Substitutions in a nanobody designed against a PIN domain-containing protein

The target was a PIN domain-containing protein from Ignavibacteriota, or possibly one domain of it: MNQKTIPRFLIETDVLADHLITDSKTESYLIKLMKSGICFTSVLNASELFLLTDSQLELQRVNDVLYSIKVLGIHARYSLSVPKYKNRFNNLRDTLFYILADLNKLTIVSLKPDRFNNINVNSYHPEFIISQVF

The starting nanobody, numbered sequentially along its chain, was: QVQLVESGGGLVQAGGSLRLSCGASGTISDLFNIGWYRQASGKQRELVASISNDGRIKYADSVKGRFTISRDNAKNTVYLQMNSLKPEDTAVYYCKALRLTEGYAGSYWGQGTQVTVSS

Co-folded model of the target and the binder:
């Protein structure tokens, strides 16, 4: 890895959820990604993660994860980019997530990366990132 | 929407075995994660074992080597084989599924099945 260039990742909800279900004695994909670059997520992903919780213990674990990474808001101006991606994605949530990555020059990391691959935004599985020498 | 139904609980002597089943109303290969939790009287619900849609398995330390989670996609069912049971395993066992799809996130619980291990 070039020490002058630090990768910037936008972490999809599935990677965050994977961390929550990973054995505490095992280093999750998220932890390995945090060692590889700067990890961001969005308010969309944080909200989805909270929707998966059913106990105070799980809520605390979600809060701990979100505290350890950078949670980005959705700017009002992002709506101006929505027409550019009309019909590219099946829903508005994925469209806004992609726009956030595009406009902030972030690499998407997801367990199902293919739905986000495009010339402007790279989307990779965590294993691909972890196996690379940057 | 996913509905989960547990079966296979009961009363067993210490050292015995039970097999729990969790039948799902949706395709289990579409679920992000599905697994077993348990709650002993007066205690918080805890993870026992889970299996992710990519096949990764997690066990609580207290059950490693004694319990085995598996799934049968054709029968749309997840199993928990519980061997070498101890009184400390006495609890209500719940099946839980996590669904994470395009713009949707949610968790689903079964109603639970009682497992009682007598000394």
């Amino acid at each position: 890895m070039n020490q002058k260039t630090i990768p910037r990742f936008l972490i999809e909800t599935d990677v965050l959820a994977d961390h929550l279900i990973t054995d505490s004695k095992t280093e999750s994909y998220l932890i390995k990604l945090m060692k590889s670059g700067i990890c961001f997520t969005s308010v969309l992903n944080a909200s989805e993660l909270f929707l998966l919780t059913d106990s105070q213990l799980e809520l605390q674990r979600v809060n701990d994860v979100l505290y350890s990474i950078k949670v980005l808001g959705i700017h009002a101006r992002y709506s101006l980019s929505v027409p550019k991606y009309k019909n590219r994605f099946n829903n508005l949530r994925d469209t806004l997530f992609y726009i956030l990555a595009d406009l902030n020059k972030l690499t998407i990391v997801s367990l199902k990366p293919d739905r986000f691959n495009n010339i402007n935004v790279n989307s990779y599985h965590p294993e691909f990132i972890i196996s690379q020498v940057f | 929407q996913v509905q989960l139904v547990e079966s296979g609980g009961g009363l067993v002597q210490a050292g015995g075995s039970l097999r729990l089943s969790c039948g799902a109303s949706g395709t289990i290969s579409d679920l992000f994660n599905i697994g077993w939790y348990r709650q002993a009287s007066g205690k918080q619900r805890e993870l026992v074992a889970s299996i992710s849609n990519d096949g990764r398995i997690k066990y609580a330390d207290s059950v490693k080597g004694r319990f085995t989670i598996s799934r049968d996609n054709a029968k749309n069912t997840v199993y928990l084989q519980m061997n070498s049971l101890k009184p400390e395993d006495t609890a209500v066992y719940y099946c839980k599924a996590l669904r994470l799809t395009e713009g949707y996130a949610g968790s689903y619980w079964g109603q639970g099945t009682q497992v009682t291990v007598s000394s």

All structures and binding effects described here were inferred by computation, and none was observed experimentally.

The first mutant, F32Y, altered a CDR1 phenylalanine that lay against target residues Asp14, Ala17, Asp18, Ile21 and Leu111. It was predicted to bind far worse than the starting design, the current lead. No reliable pose emerged, although the added hydroxyl may have been difficult to accommodate against this largely helical surface.

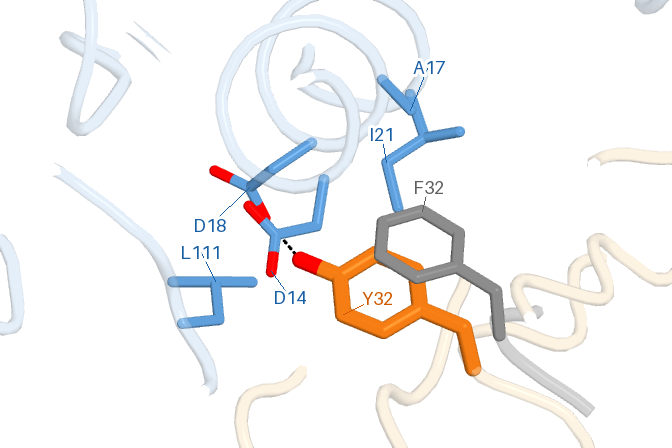
F32Y beside target Asp14, Ala17, Asp18, Ile21 and Leu111, with the old side chain gray, the new one orange and target residues blue. Only one of the repeated predictions is pictured each time, with dashes for its possible hydrogen bonds; the text goes by what most predictions agree on, which may be fewer bonds.

In CDR3, L98F replaced a leucine resting on target Leu52. When binding was modelled, the result was a loss relative to the current lead. Phe98 still met Leu52, and binder Glu102 gained contact with target Arg115, so the contacts did not explain the decline.

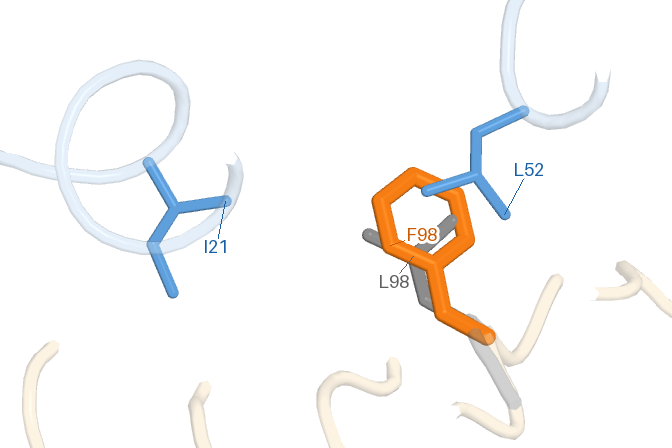
L98F with target Ile21 and Leu52.

L98I exchanged the same leucine for its isomer and was predicted to be neutral for binding. Ile98 retained target Leu52, which binder Leu100 now also reached. The position apparently tolerated different branching better than an aromatic ring. Leu98 was kept.

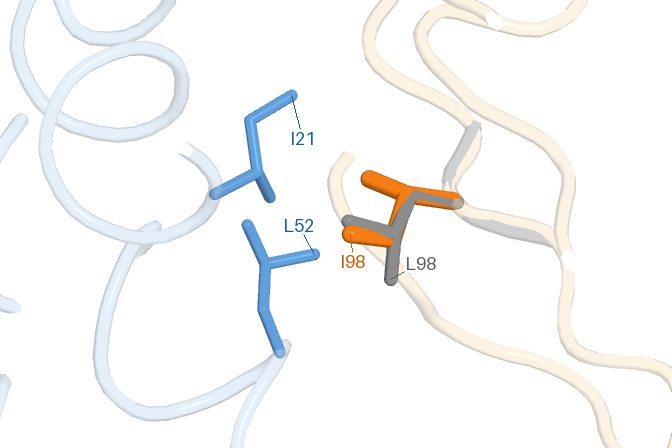
L98I with target Ile21 and Leu52.

S107F removed a CDR3 serine that touched target Leu52 and hydrogen-bonded to target Asp54. Versus the current lead, its computed binding was much poorer, and it could not be placed with confidence. A phenyl ring cannot supply the hydroxyl's hydrogen bond and may also have been too bulky.

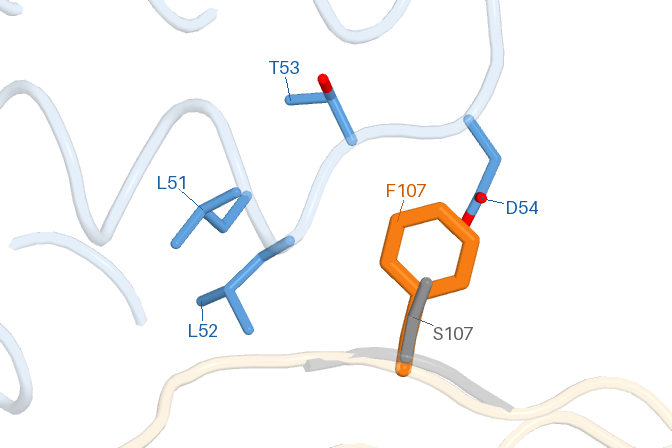
S107F laid onto the earlier design's pose, with target Leu51, Leu52, Thr53 and Asp54.

F32L shortened the reach of the CDR1 side chain spanning target Asp14, Ala17, Asp18, Ile21 and Leu111. It had essentially no effect on predicted binding. Leu32 retained only Asp14, but binder Asn53 and Asp54 now met target Leu111, and Asn53 also met target Lys112. These CDR2 contacts may have compensated, and Phe32 stayed in the lead.

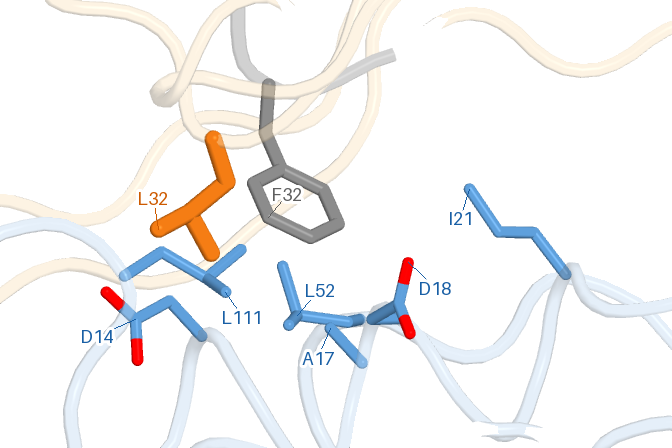
F32L with target Asp14, Ala17, Asp18, Ile21, Leu52 and Leu111.

A105W enlarged a CDR3 alanine seated against the target's helical Glu48, Leu51 and Leu52. Compared with the current lead, the prediction was far worse. No dependable complex was obtained, plausibly because an indole could not fit where a methyl group had sufficed.

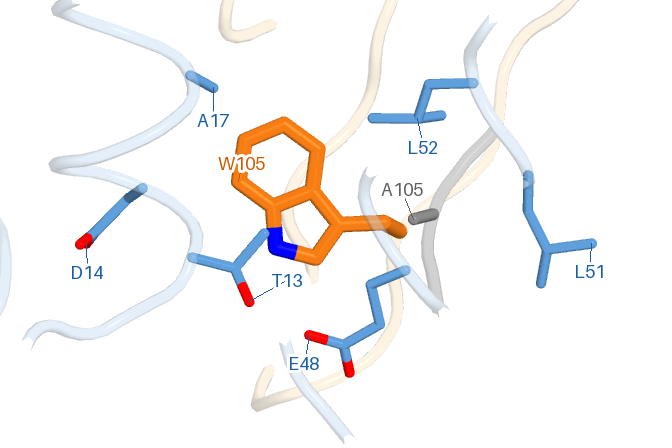
A105W with target Thr13, Asp14, Ala17, Glu48, Leu51 and Leu52.

L100I changed the CDR3 leucine that covered target Thr13 and Asp14. This mutant was predicted to bind about as well as the current lead and was not adopted. Ile100 moved to target Leu52 while binder Leu98 lost that contact, suggesting a rearrangement of packing without net benefit.

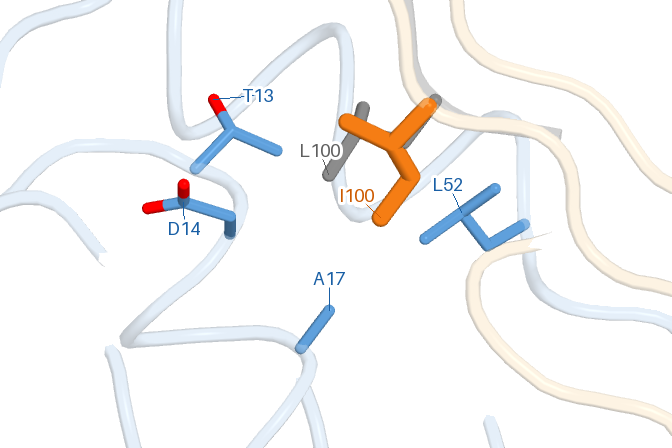
L100I with target Thr13, Asp14, Ala17 and Leu52.

E102S replaced a CDR3 glutamate that hydrogen-bonded to target Asn90 but lay near the like charge of target Asp94. Modelling of its binding showed a gain, and it became the current lead. Ser102 formed hydrogen bonds with target Asn91 and Asp94, although binder Leu98 lost touch with target Leu52. Exchanging a repelled carboxylate for a small hydrogen-bond donor probably accounted for the improvement.

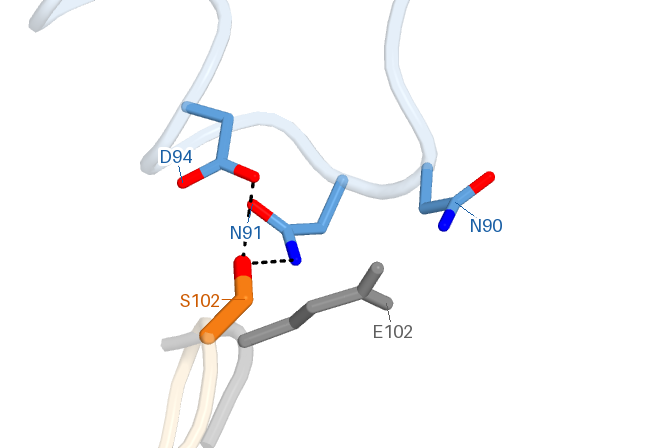
E102S with target Asn90, Asn91 and Asp94.

On this background, R56H replaced the CDR2 arginine that formed a salt bridge with target Asp18. The substitution was a predicted loss for binding. His56 only grazed target Tyr29, and binder Lys58 took over the bridge while binder Phe32 lost contact with Asp18. Histidine, shorter and usually uncharged, seemed a poor partner for this acid.

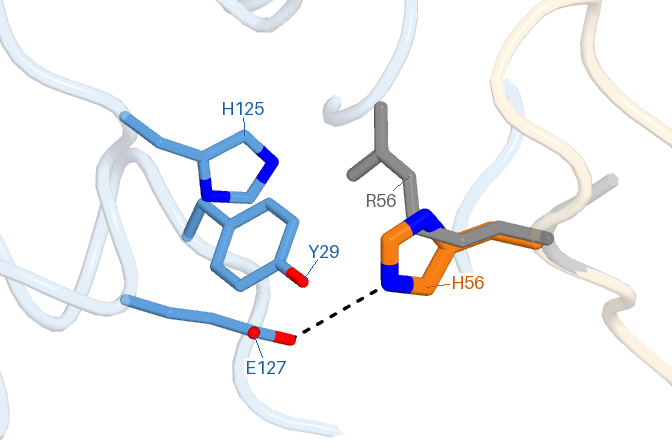
R56H with target Tyr29, His125 and Glu127, the old binder laid onto the new pose.

L100Y introduced an aromatic ring in place of the leucine on target Thr13 and Asp14. Against the current lead, it was expected to bind far worse. Tyr100 hydrogen-bonded to target Glu12 and Arg93 and lay against Thr13 and Glu48, while CDR2 contacts also shifted. Fitting the ring among charged residues may have cost more than the new bonds returned.

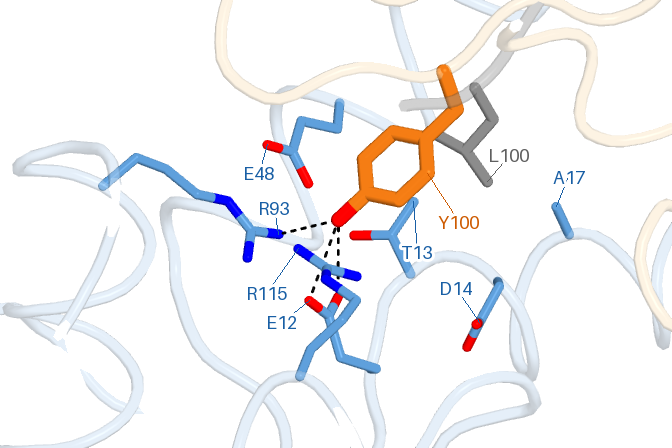
L100Y with target Glu12, Thr13, Asp14, Ala17, Glu48, Arg93 and Arg115.

L100I was then examined alongside Ser102, again replacing the leucine on target Thr13 and Asp14. Its computed effect on binding was negligible. Ile100 once more turned to target Leu52, consistent with either aliphatic isomer being acceptable, and Leu100 remained.

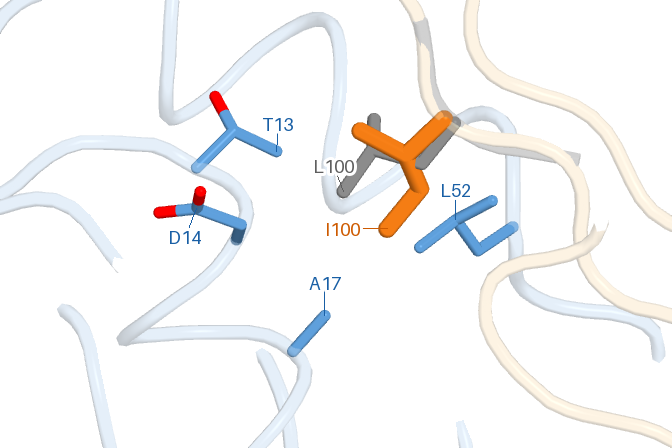
L100I in the Ser102 background, with target Thr13, Asp14, Ala17 and Leu52.

N33W replaced a CDR1 asparagine that abutted target Ile21. Relative to the current lead, the prediction was better, and Trp33 was carried forward. Its partner was still Ile21, but the broad indole probably covered that nonpolar side chain more effectively than a small polar amide had.

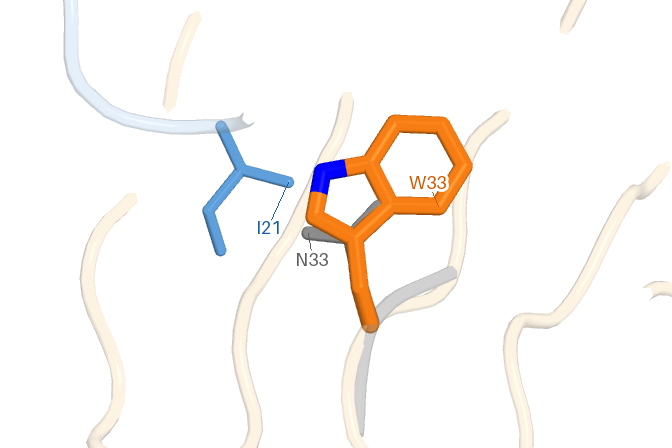
N33W with target Ile21.

W33L substituted a smaller hydrophobic residue for the tryptophan on target Ile21. The mutant was predicted to bind worse than the current lead. Leu33 still reached Ile21, which suggested that the size or flat face of the indole mattered beyond hydrophobicity alone.

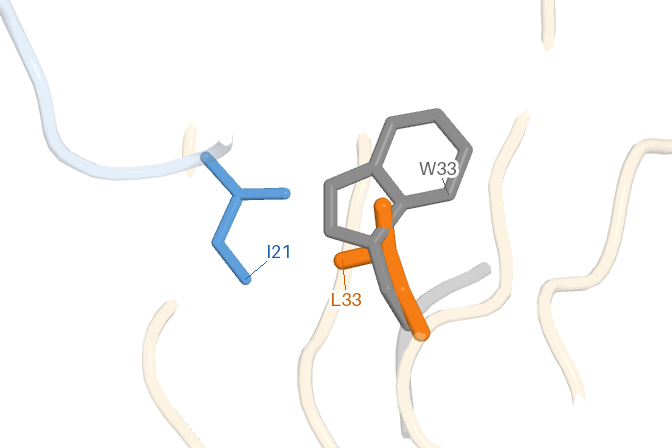
W33L with target Ile21.

G106I added a branched side chain to a CDR3 glycine that only brushed target Leu51 and Leu52. The modelled result for binding was a large loss. Ile106 scarcely met Leu52. Binder Gly103 gained a backbone hydrogen bond to target Arg93, but binder Phe32, Leu100 and Ser102 lost contacts with target Asp14, Thr13 and Asn91, respectively. The loop may have needed glycine's conformational freedom to seat its neighbours.

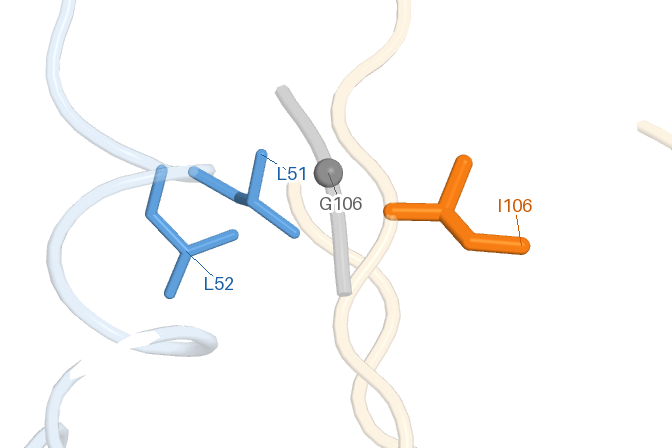
G106I with target Leu51 and Leu52.

K96R altered the CDR3 lysine that formed salt bridges with target Asp54 and Glu58. It was a predicted gain for binding and became the current lead. Arg96 preserved both bridges and added a hydrogen bond to the backbone of target Leu52, against which binder Ser107 also packed. The guanidinium group, with its several donors, probably engaged the acids and backbone together more readily than lysine could.

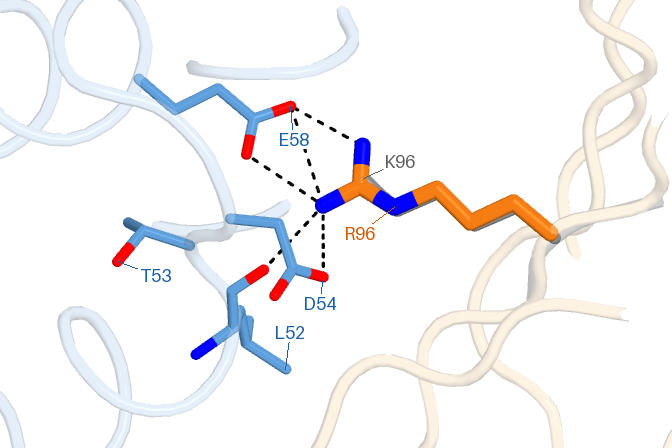
K96R with target Leu52, Thr53, Asp54 and Glu58.

R96T placed a short, neutral residue where arginine had engaged target Asp54, Glu58 and the Leu52 backbone. Versus the current lead, predicted binding was much weaker. Thr96 made no persistent target contact, and binder Ser107 no longer packed against Leu52. Both reach and positive charge appeared useful here, although this substitution removed them together.

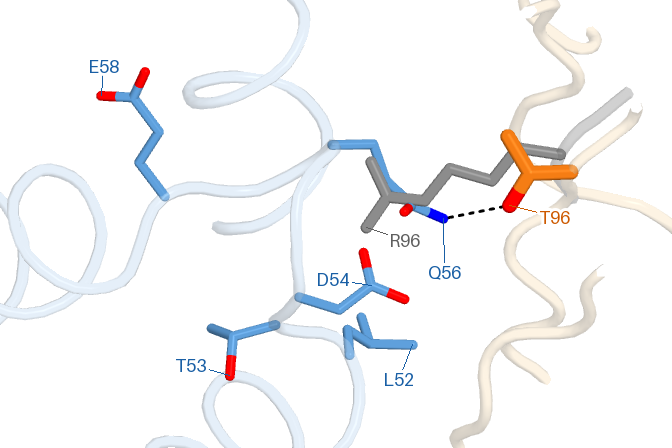
R96T with target Leu52, Thr53, Asp54, Gln56 and Glu58.

F32Y was revisited in the current lead, where Phe32 contacted target Asp14, Ala17, Asp18 and Ile21. Its computed effect was again strongly unfavorable. This time a pose was obtained, with Tyr32 hydrogen-bonded to the backbone of Asp14 and Asp18 but no longer touching Ile21, while binder Arg56 lost a hydrogen bond to target Thr22. Since leucine had been tolerated despite also losing Ile21, the likelier cause was the cost of fitting a hydroxyl against the helix.

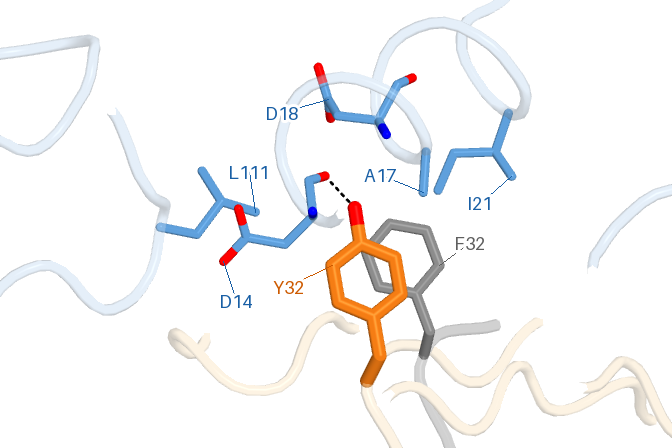
F32Y in the later background, with target Asp14, Ala17, Asp18, Ile21 and Leu111.

The best design overall carried N33W/K96R/E102S and was predicted to bind far better than the starting nanobody, with a confidently modelled interface. Its sequence was: QVQLVESGGGLVQAGGSLRLSCGASGTISDLFWIGWYRQASGKQRELVASISNDGRIKYADSVKGRFTISRDNAKNTVYLQMNSLKPEDTAVYYCRALRLTSGYAGSYWGQGTQVTVSS

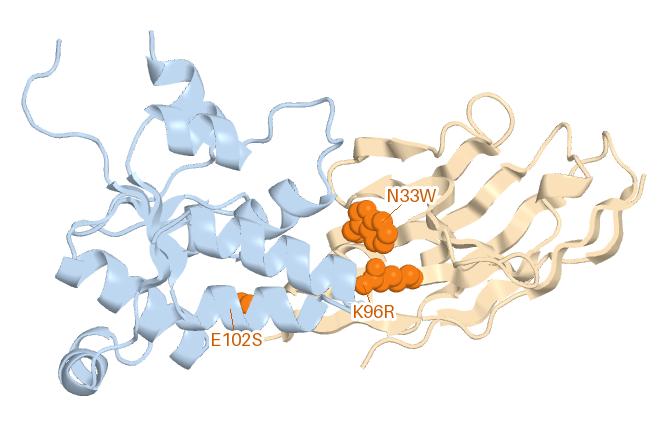
The whole final complex, with the target pale blue, the binder pale orange and the side chains that differ from the start as orange spheres.

Taken together, the predictions favored a binder that covered the target's nonpolar helical surfaces and complemented the surrounding acids. In CDR1, they favored phenylalanine or leucine at position 32, near target Asp14, and tryptophan at 33 over target Ile21. Long cationic side chains suited the acids, with binder Arg56 facing target Asp18 and binder Arg96 facing target Asp54 and Glu58. Small hydroxyl-bearing residues also served, with binder Ser102 at target Asn91 and Asp94, and binder Ser107 at target Asp54, to which framework Trp109 also hydrogen-bonded.

Along the target surface from Thr13 to Leu52, the predictions favored modest CDR3 side chains: leucine or isoleucine at 98 and 100, alanine at 105 and glycine at 106. They argued against tyrosine at 32, aromatic rings at 98, 100, 105 and 107, a branched residue at 106, a negative charge at 102, and short, uncharged replacements at 56 or 96. Additional hydrogen bonds did not by themselves improve predicted binding, and appeared to help only when the side chain also fitted its site.